# Shaping a minibinder for sulfotransferase 1C2

The target is sulfotransferase 1C2 from Araneoidea, possibly a single domain of it: MSEGVLPLPSEIPASQFVDGFQLPAMFPADSFRSVVQYKPRDDDVFIVTYPKCGTTWTQNIVLLIFRQGKPAESAIEFFSASPFLEITGAKAAETMPRPGACKVHLPFHLTPWSDKAKYIYVARNPKDCCVSYYHHMRNIPDHGFNGTFDQFFEIFLSGKIDYEDYFDHLMGWYEHR

The starting binder has 63 residues: MSLRIRVTSVSSDDPDVLHVEYQIIDEDGNERDGDLDINFSEQGRKIVLLLIDENGEVTQVVD

This is the structural model for those sequences.
């Protein structure tokens, strides 16, 4: 959507809506749609969090397990081995080295589901998540956000933010555990 | 997040339980030990829920 053009700074982060779901403005809409439609393989592992709730941390641990203690040696190798599907599209899950684990931030009702796949949901204290999310929004120019923490805190609590309400996200996954 | 992770032990005596011991290294070079069991052994479990606390330690919620 905002291909190659940085948004002007604003007290509201740049967003888009794809099929009614709020996403970062720079995410490819077709990638998101492909993930929602994806049919998991029996050996798929999904690492799921609300944004800034420990995904990279968890991806590193799971990859070390699958790689018998051998870390990824570059960012490129890391993201190839454990793709962020809303960015890459679902095809990356089909082509990644196996065993492997995919990253998603989707709420439960939008996440591709199979009774044979495995899901690791990671939660953080919402205050810690909110603080990390604020800094993420401030420090990544593609979001175009220059607001204060108090302004971001109100946006976060409103649920009118990329990936929507934190508590709904958490409870959706928790209830289906 | 600038945390670096160094695995110190990997074991899987039970195929449904993956055990990892690791060190967490922050931007200042401070090191902490951690461990994590990822346990799918309960019949029918598809979703494991992990909690990261204020210190960066990860535990599985088993309620």
């Amino acid at each position: 959507m905002s291909e190659g053009v940085l948004p002007l700074p604003s007290e509201i982060p740049a967003s888009q809506f794809v099929d009614g779901f709020q996403l970062p403005a720079m995410f490819p809409a077709d990638s998101f749609r492909s993930v929602v439609q994806y049919k998991p393989r029996d050996d798929d592992v999904f690492i799921v969090t609300y944004p800034k709730c420990g995904t990279t941390w968890t991806q590193n641990i799971v990859l070390l397990i699958f790689r018998q203690g051998k870390p990824a040696e570059s960012a490129i190798e890391f993201f190839s081995a454990s793709p962020f599907l809303e960015i890459t599209g679902a095809k990356a899950a089909e082509t990644m080295p196996r065993p492997g684990a995919c990253k998603v931030h989707l709420p439960f009702h939008l996440t591709p589901w199979s009774d044979k796949a495995k899901y690791i949901y990671v939660a953080r204290n919402p205050k810690d998540c909110c603080v990390s999310y604020y800094h993420h929004m401030r420090n990544i120019p593609d979001h175009g956000f220059n607001g204060t923490f108090d302004q971001f805190f109100e946006i976060f609590l409103s649920g009118k933010i990329d990936y929507e309400d934190y508590f709904d996200h958490l409870m959706g996954w928790y209830e289906h555990r | 997040m600038s945390l670096r992770i160094r695995v110190t032990s990997v074991s899987s005596d039970d195929p449904d339980v993956l055990h990892v011991e690791y060190q967490i290294i922050d931007e200042d070079g401070n090191e902490r030990d951690g461990d994590l069991d990822i346990n799918f052994s309960e019949q029918g479990r598809k979703i494991v829920l992990l909690l990261i606390d204020e210190n960066g330690e990860v535990t599985q919620v088993v309620d």

The site has two main parts. The binder's first two strands lie against a target helix carrying Trp57, Asn60, Ile61, Leu64 and Ile65. Its fourth strand forms backbone hydrogen bonds with Tyr119, Tyr121 and Ala123 of a target strand, while its side chains reach the target's Trp113, Trp173 and Tyr174.

All structures and effects on binding described here come from computational prediction, not from experiments. Each variant makes one or more swaps in the running best, initially the starting binder, and is compared with it.

## 1. I5Q, L18Y, F40Y and L49M

Binder Ile5 rests on target Trp57 and Asn60, Leu18 on target Ile65, Phe40 on target Lys118 and Ile120, and Leu49 on target Tyr174. Do these swaps make the association less stable?

Result: No, it is predicted to become more stable, and all four are kept. Met49 adds target Tyr121 and Trp173, while Gln5 retains only Trp57, Tyr40 only Lys118, and Tyr18 stays on Ile65. Flexible methionine may fit the aromatic cluster better, though no swap is isolated.

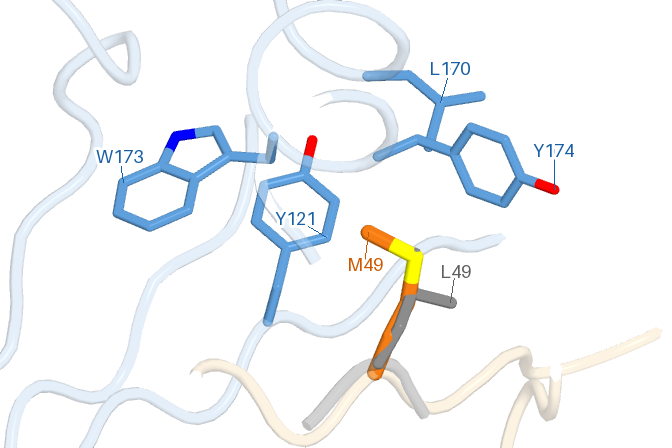
L49M is shown with the old side chain gray, the new one orange, and target Tyr121, Leu170, Trp173 and Tyr174 blue. Here and below, any dashes link polar atoms that lie close in one sampled model; the description keeps to bonds found in a majority of the models.

## 2. Y40M

Tyr40, in a binder loop, lies against target Lys118. If Y40M were made, would binding suffer?

Result: No, predicted binding improves, and Met40 is carried forward. It only grazes Lys118, so the contacts do not explain the gain. A slimmer, flexible side chain may be easier to accommodate here.

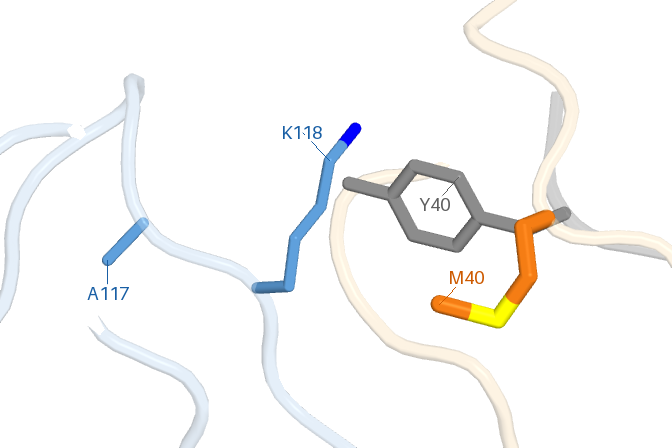
Y40M is shown beside target Ala117 and Lys118.

## 3. K46S, M49F, L51E and D63I

Binder Lys46 touches target Trp113 and forms a salt bridge with Asp115. Binder Met49 sits in the aromatic cluster, Leu51 meets target Ala123, and Asp63 has a backbone hydrogen bond with target Arg177. Is this a gain-of-affinity combination?

Result: No, it reduces predicted affinity and is dropped. Ser46 trades the salt bridge for hydrogen bonds to the target backbone. Phe49 gains target Ala123 and Leu170 but loses Trp173, while Glu51 and Ile63 hardly reach their former partners. The lost polar contacts may matter, but the swaps cannot be judged separately.

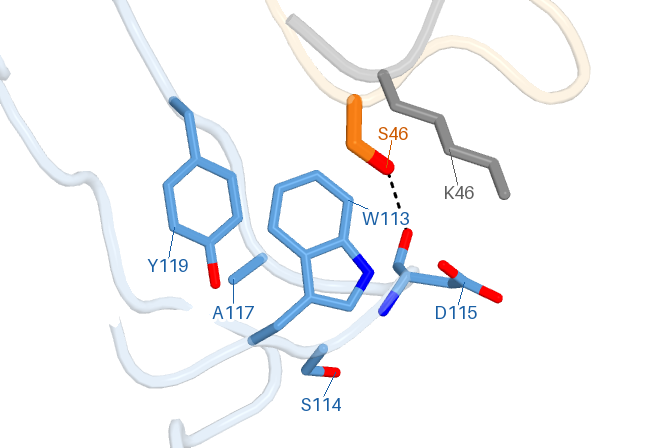
K46S is shown with target Trp113, Asp115 and Tyr119.

## 4. V48I

Val48, on the binder's fourth strand, touches target Ile120 and pairs its backbone with target Tyr119 and Tyr121. Does V48I favour binding or disfavour it?

Result: It favours binding in the prediction and joins the running best. Ile48 keeps those contacts and adds target Lys118. Nearby, binder Met40 gains target Val45, and binder Ser41 gains a backbone hydrogen bond with Lys118. The extra carbon probably fills space while preserving the branched shape that suits a strand.

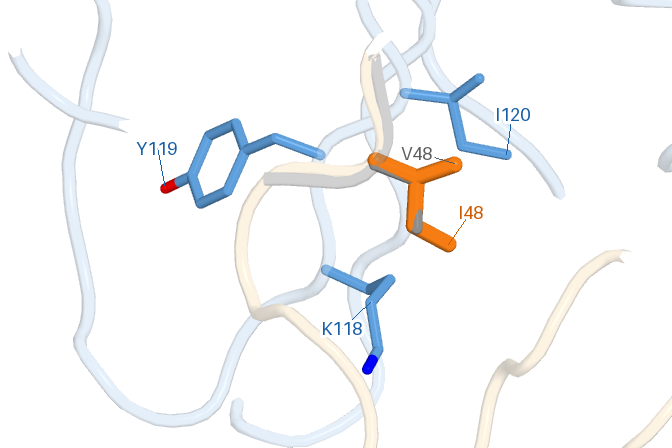
V48I is shown against target Lys118, Tyr119 and Ile120.

## 5. R4F, S41T and D53N

Binder Arg4 has no lasting target contact, Ser41 has its backbone bond with target Lys118, and Asp53 brushes target Asn125 and Asp128. Would this variant bind better or worse than the running best?

Result: Neither; predicted binding is about the same, and the swaps are set aside. Phe4 finds no partner, Thr41 keeps the bond, and Asn53 skims Asp128. These side chains probably contribute little to the interface.

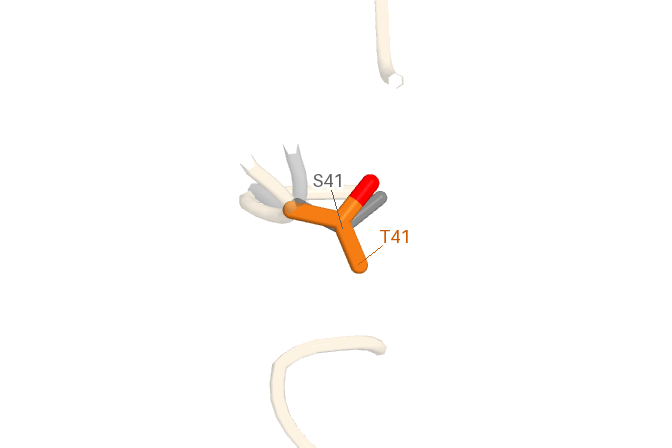
S41T is shown with no target residue close enough to draw.

## 6. Q5L, L36F and M49F

Binder Gln5 lies on target Trp57, which binder Leu36 only just reaches. Met49 contacts target Tyr121, Trp173 and Tyr174. Does this variant bind more tightly than the running best?

Result: Yes, it is predicted to bind more tightly, and all three swaps are kept. Leu5 stays on Trp57, Phe36 settles against target Trp57 and Ile61, and Phe49 adds target Leu170 while keeping the three aromatic partners. Broader hydrophobic packing is the likely reason. M49F also appears in the unsuccessful variant 3, so its own contribution remains uncertain.

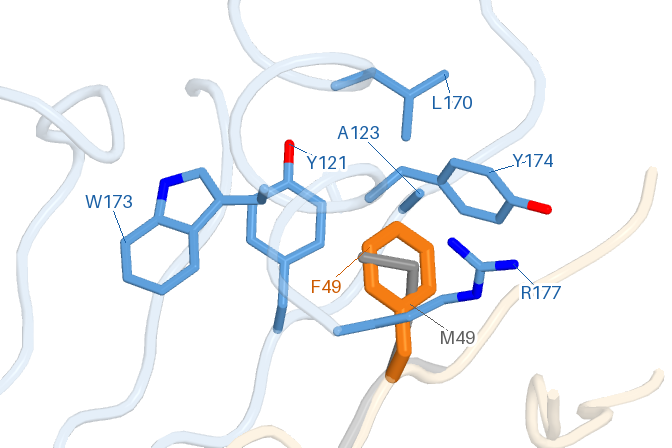
M49F is shown among target Tyr121, Leu170, Trp173 and Tyr174.

## 7. L3F

Leu3, near the binder's amino terminus, lightly touches target Arg124. Does L3F make the association less stable?

Result: No, computed stability is about the same, and Leu3 stays. Phe3 makes no consistent target contact, so its ring probably adds little buried surface.

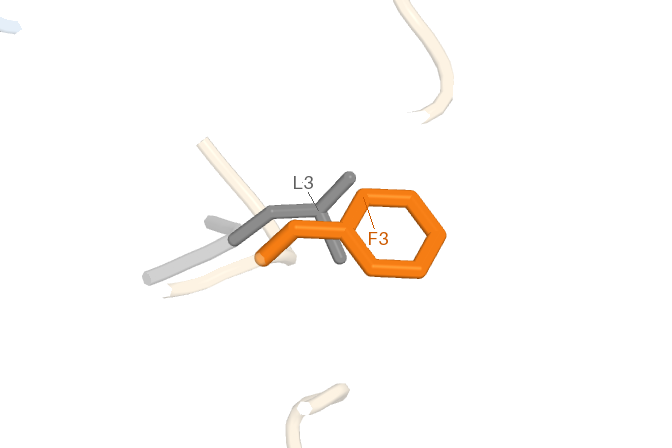
L3F is shown with no target residue near enough to include.

## 8. I38L

Ile38, on the binder's third strand, grazes target Ile65. If I38L were made, would binding suffer?

Result: No, it is expected to hold steady, and Ile38 is retained. Leu38 only brushes target Ile61 and Ile65. Some contacts shift elsewhere, but two equally sized hydrophobic residues seem interchangeable at this loose contact.

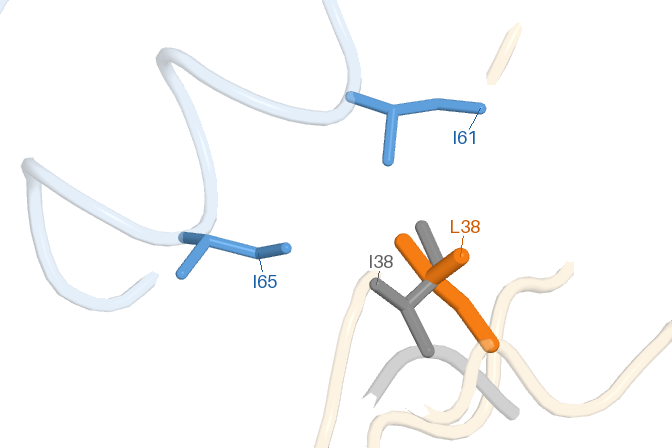
I38L is shown near target Ile61 and Ile65.

## 9. V61A

Val61, in the binder's tail, has marginal contact with target Tyr174 and Arg177. Is V61A a gain-of-affinity swap?

Result: No, predicted affinity is essentially unchanged, and Val61 stays. Ala61 rests more fully on Tyr174, but such a small contact at the rim probably counts for little.

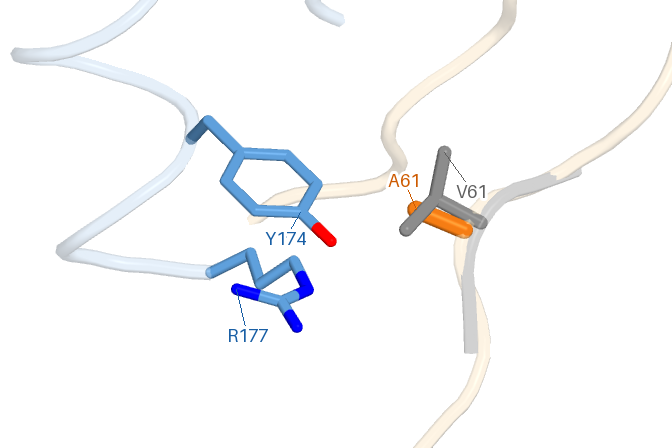
V61A is shown beside target Tyr174 and Arg177.

## 10. V7F

Val7, on the binder's first strand, nestles against Asn60, Ile61 and Leu64 of the target helix. Does V7F favour binding or disfavour it?

Result: It strongly disfavours predicted binding and is rejected. Phe7 still meets Ile61 and Leu64 but loses Asn60. The ring is probably too bulky for the space between strand and helix, despite being hydrophobic.

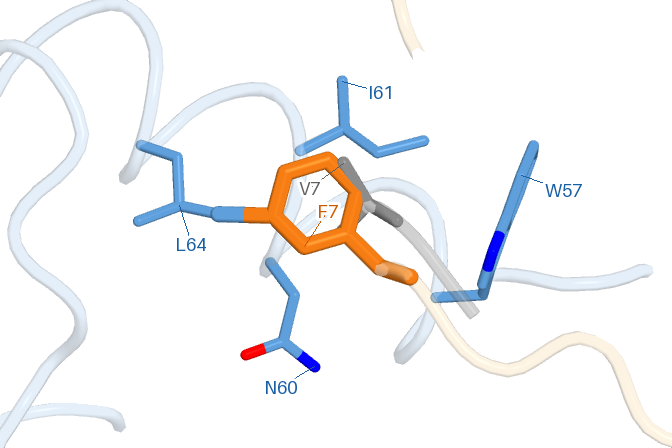
V7F is shown against target Trp57, Asn60, Ile61 and Leu64.

## 11. V7M, Y18I and E54H

Binder Val7 contacts target Asn60, Ile61 and Leu64, Tyr18 lies on target Ile65, and Glu54 skims target Asn125 and Asp128. Would this variant bind better or worse than the running best?

Result: Far worse, by prediction, so it is discarded. Met7 loses Asn60, Ile18 keeps Ile65, and His54 grazes Asp128. Binder Ser41 and Arg45 also lose their backbone bonds with target Lys118. Crowding at position 7 would agree with V7F, although the other swaps may contribute.

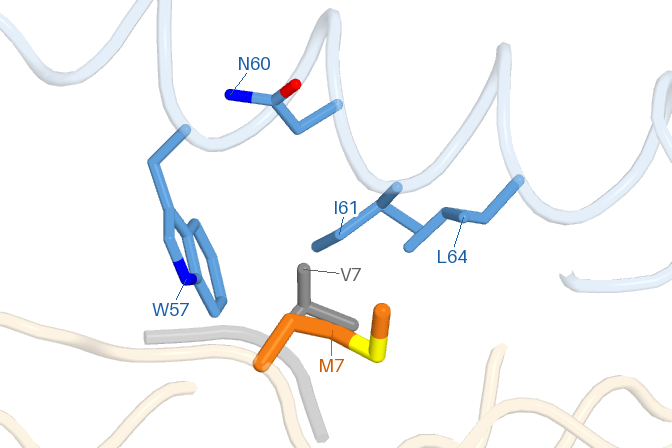
V7M is shown against target Trp57, Asn60, Ile61 and Leu64.

## 12. V10E

Val10, further along the binder's first strand, presses against target Leu64 and Ile65. Does the V10E variant bind more tightly than the running best?

Result: No, it is modelled as binding much less tightly, and Val10 stays. Glu10 has no lasting target contact, and packing shifts elsewhere along the helix. Burying a charge against two hydrocarbon side chains is costly, which probably explains the loss.

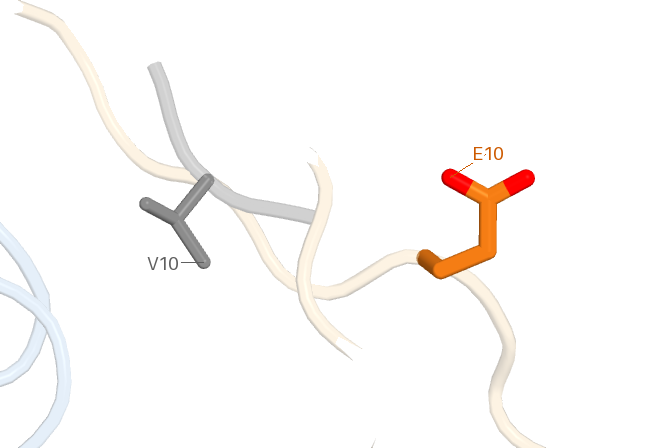
V10E is shown with the old binder laid onto the new pose and no target residue close enough to draw.

## 13. R45L, I47M, L51V and E54R

Binder Arg45 has a backbone bond with target Lys118, and Ile47 sits among target Trp113, Trp173, His176 and Arg177. Binder Leu51 brushes target Ala123, and Glu54 skims target Asn125 and Asp128. Do these swaps make the association less stable?

Result: No, predicted stability is about the same, and none is kept. Leu45, Met47 and Val51 preserve their predecessors' contacts. Arg54 meets Asn125 and forms a salt bridge with Asp128, but also lies against the target's positive Lys127. Attraction and repulsion may offset each other.

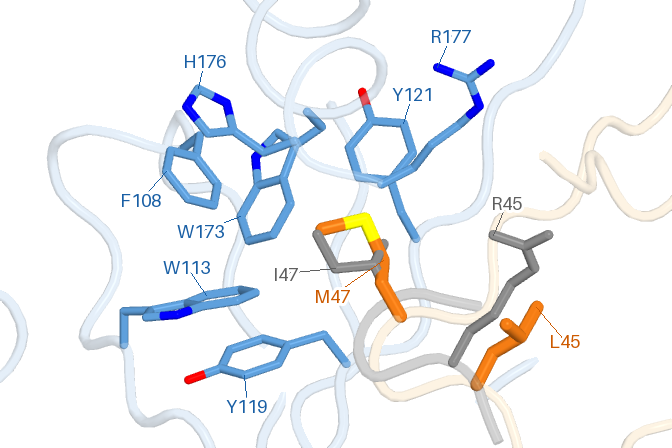
I47M and R45L are shown with target Trp113, Trp173, His176 and Arg177.

## 14. Y18V, F36L and I47S

Binder Tyr18 touches target Ile65, Phe36 covers target Trp57 and Ile61, and Ile47 occupies the pocket by target Trp113 and Trp173. If these swaps were made, would binding suffer?

Result: Yes, predicted binding suffers, and the running best stands. Val18 keeps Ile65, but Leu36 scarcely reaches Trp57, and Ser47 gives up the pocket contacts for target Tyr119 alone. Lost hydrophobic packing at position 36, position 47 or both is the likely cause.

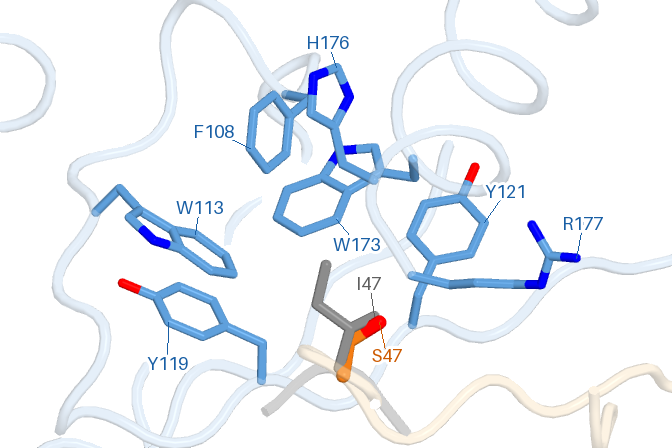
I47S is shown with target Trp113, Tyr119, Trp173, His176 and Arg177.

## 15. E54Q

Glu54, in a binder loop, lightly touches target Asn125 and Asp128. Is E54Q a gain-of-affinity swap?

Result: No, computed affinity is about the same, and Glu54 remains. Gln54 makes the same faint contacts. The side chain may be too exposed for removing its charge near Asp128 to matter.

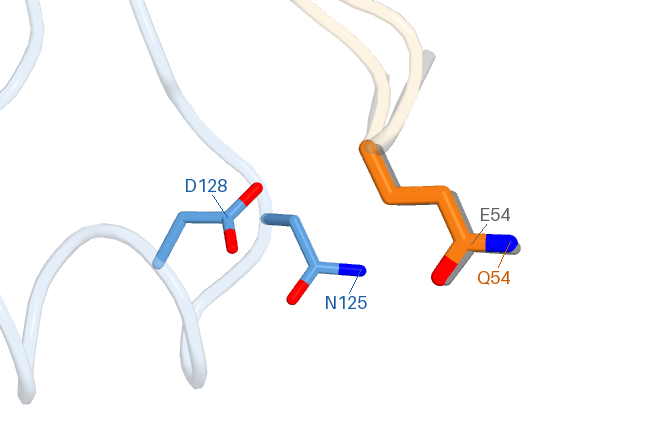
E54Q is shown near target Asn125 and Asp128.

## 16. L50Y

Binder Leu50 touches target Val122 and pairs its backbone with target Tyr121 and Ala123. Does L50Y favour binding or disfavour it?

Result: Neither, the prediction suggests, so Leu50 stays. Tyr50 keeps the backbone bonds and shifts to target Ile120, which binder Ile48 loses along with target Lys118. Packing seems to be redistributed without net benefit.

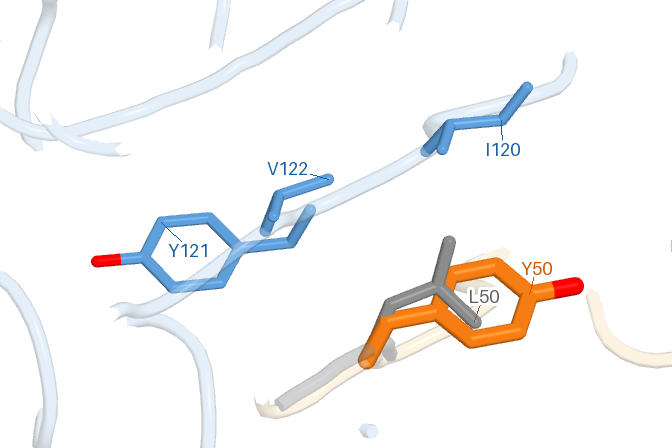
L50Y is shown beside target Ile120, Tyr121 and Val122.

## The final design and what the target wants

The overall best is variant 6: MSLRLRVTSVSSDDPDVYHVEYQIIDEDGNERDGDFDINMSEQGRKIIFLLIDENGEVTQVVD

It accumulates the swaps of variants 1, 2, 4 and 6, differing from the start by I5L, L18Y, L36F, F40M, V48I and L49F. It is predicted to bind far better than the starting binder, and its interface is modelled with confidence.

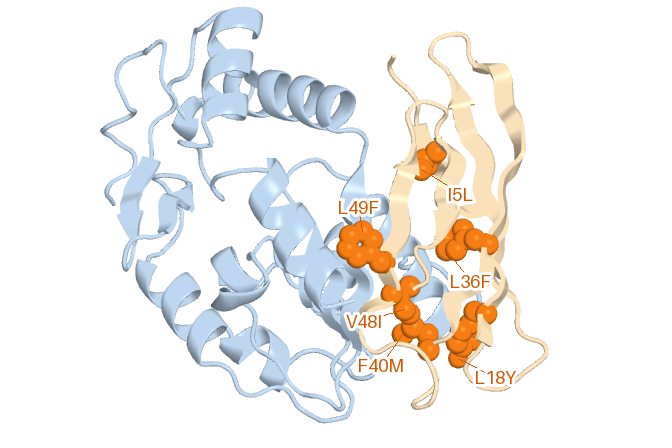
The final complex shows the target in pale blue and the binder in pale orange, with side chains that differ from the start as orange spheres.

Along the target helix, the predictions favour compact hydrophobic residues at binder positions 7 and 10, with valine the best tried at both. Around them, binder Leu5, Tyr22, Phe36 and Val58 cover target Trp57, while binder Val20 and Tyr18 meet target Ile61 and Ile65, respectively.

Along the target strand, the favoured design pairs its backbone through binder positions 46, 48, 50 and 52. Single swaps support isoleucine over valine at 48 and methionine over tyrosine at 40. Sizeable hydrophobic residues at 47 and 49, here isoleucine and phenylalanine, appear to suit the aromatic surface around target Trp173, although that evidence comes from combined swaps.

The predictions argue against extra bulk at binder position 7, a negative charge at 10 and, less certainly, smaller side chains at 36 and 47. The swaps tried at lightly engaged binder positions such as 3, 38, 54 and 61 bring no predicted gain. What the predictions favour is closely fitted hydrophobic packing around an intact strand pairing.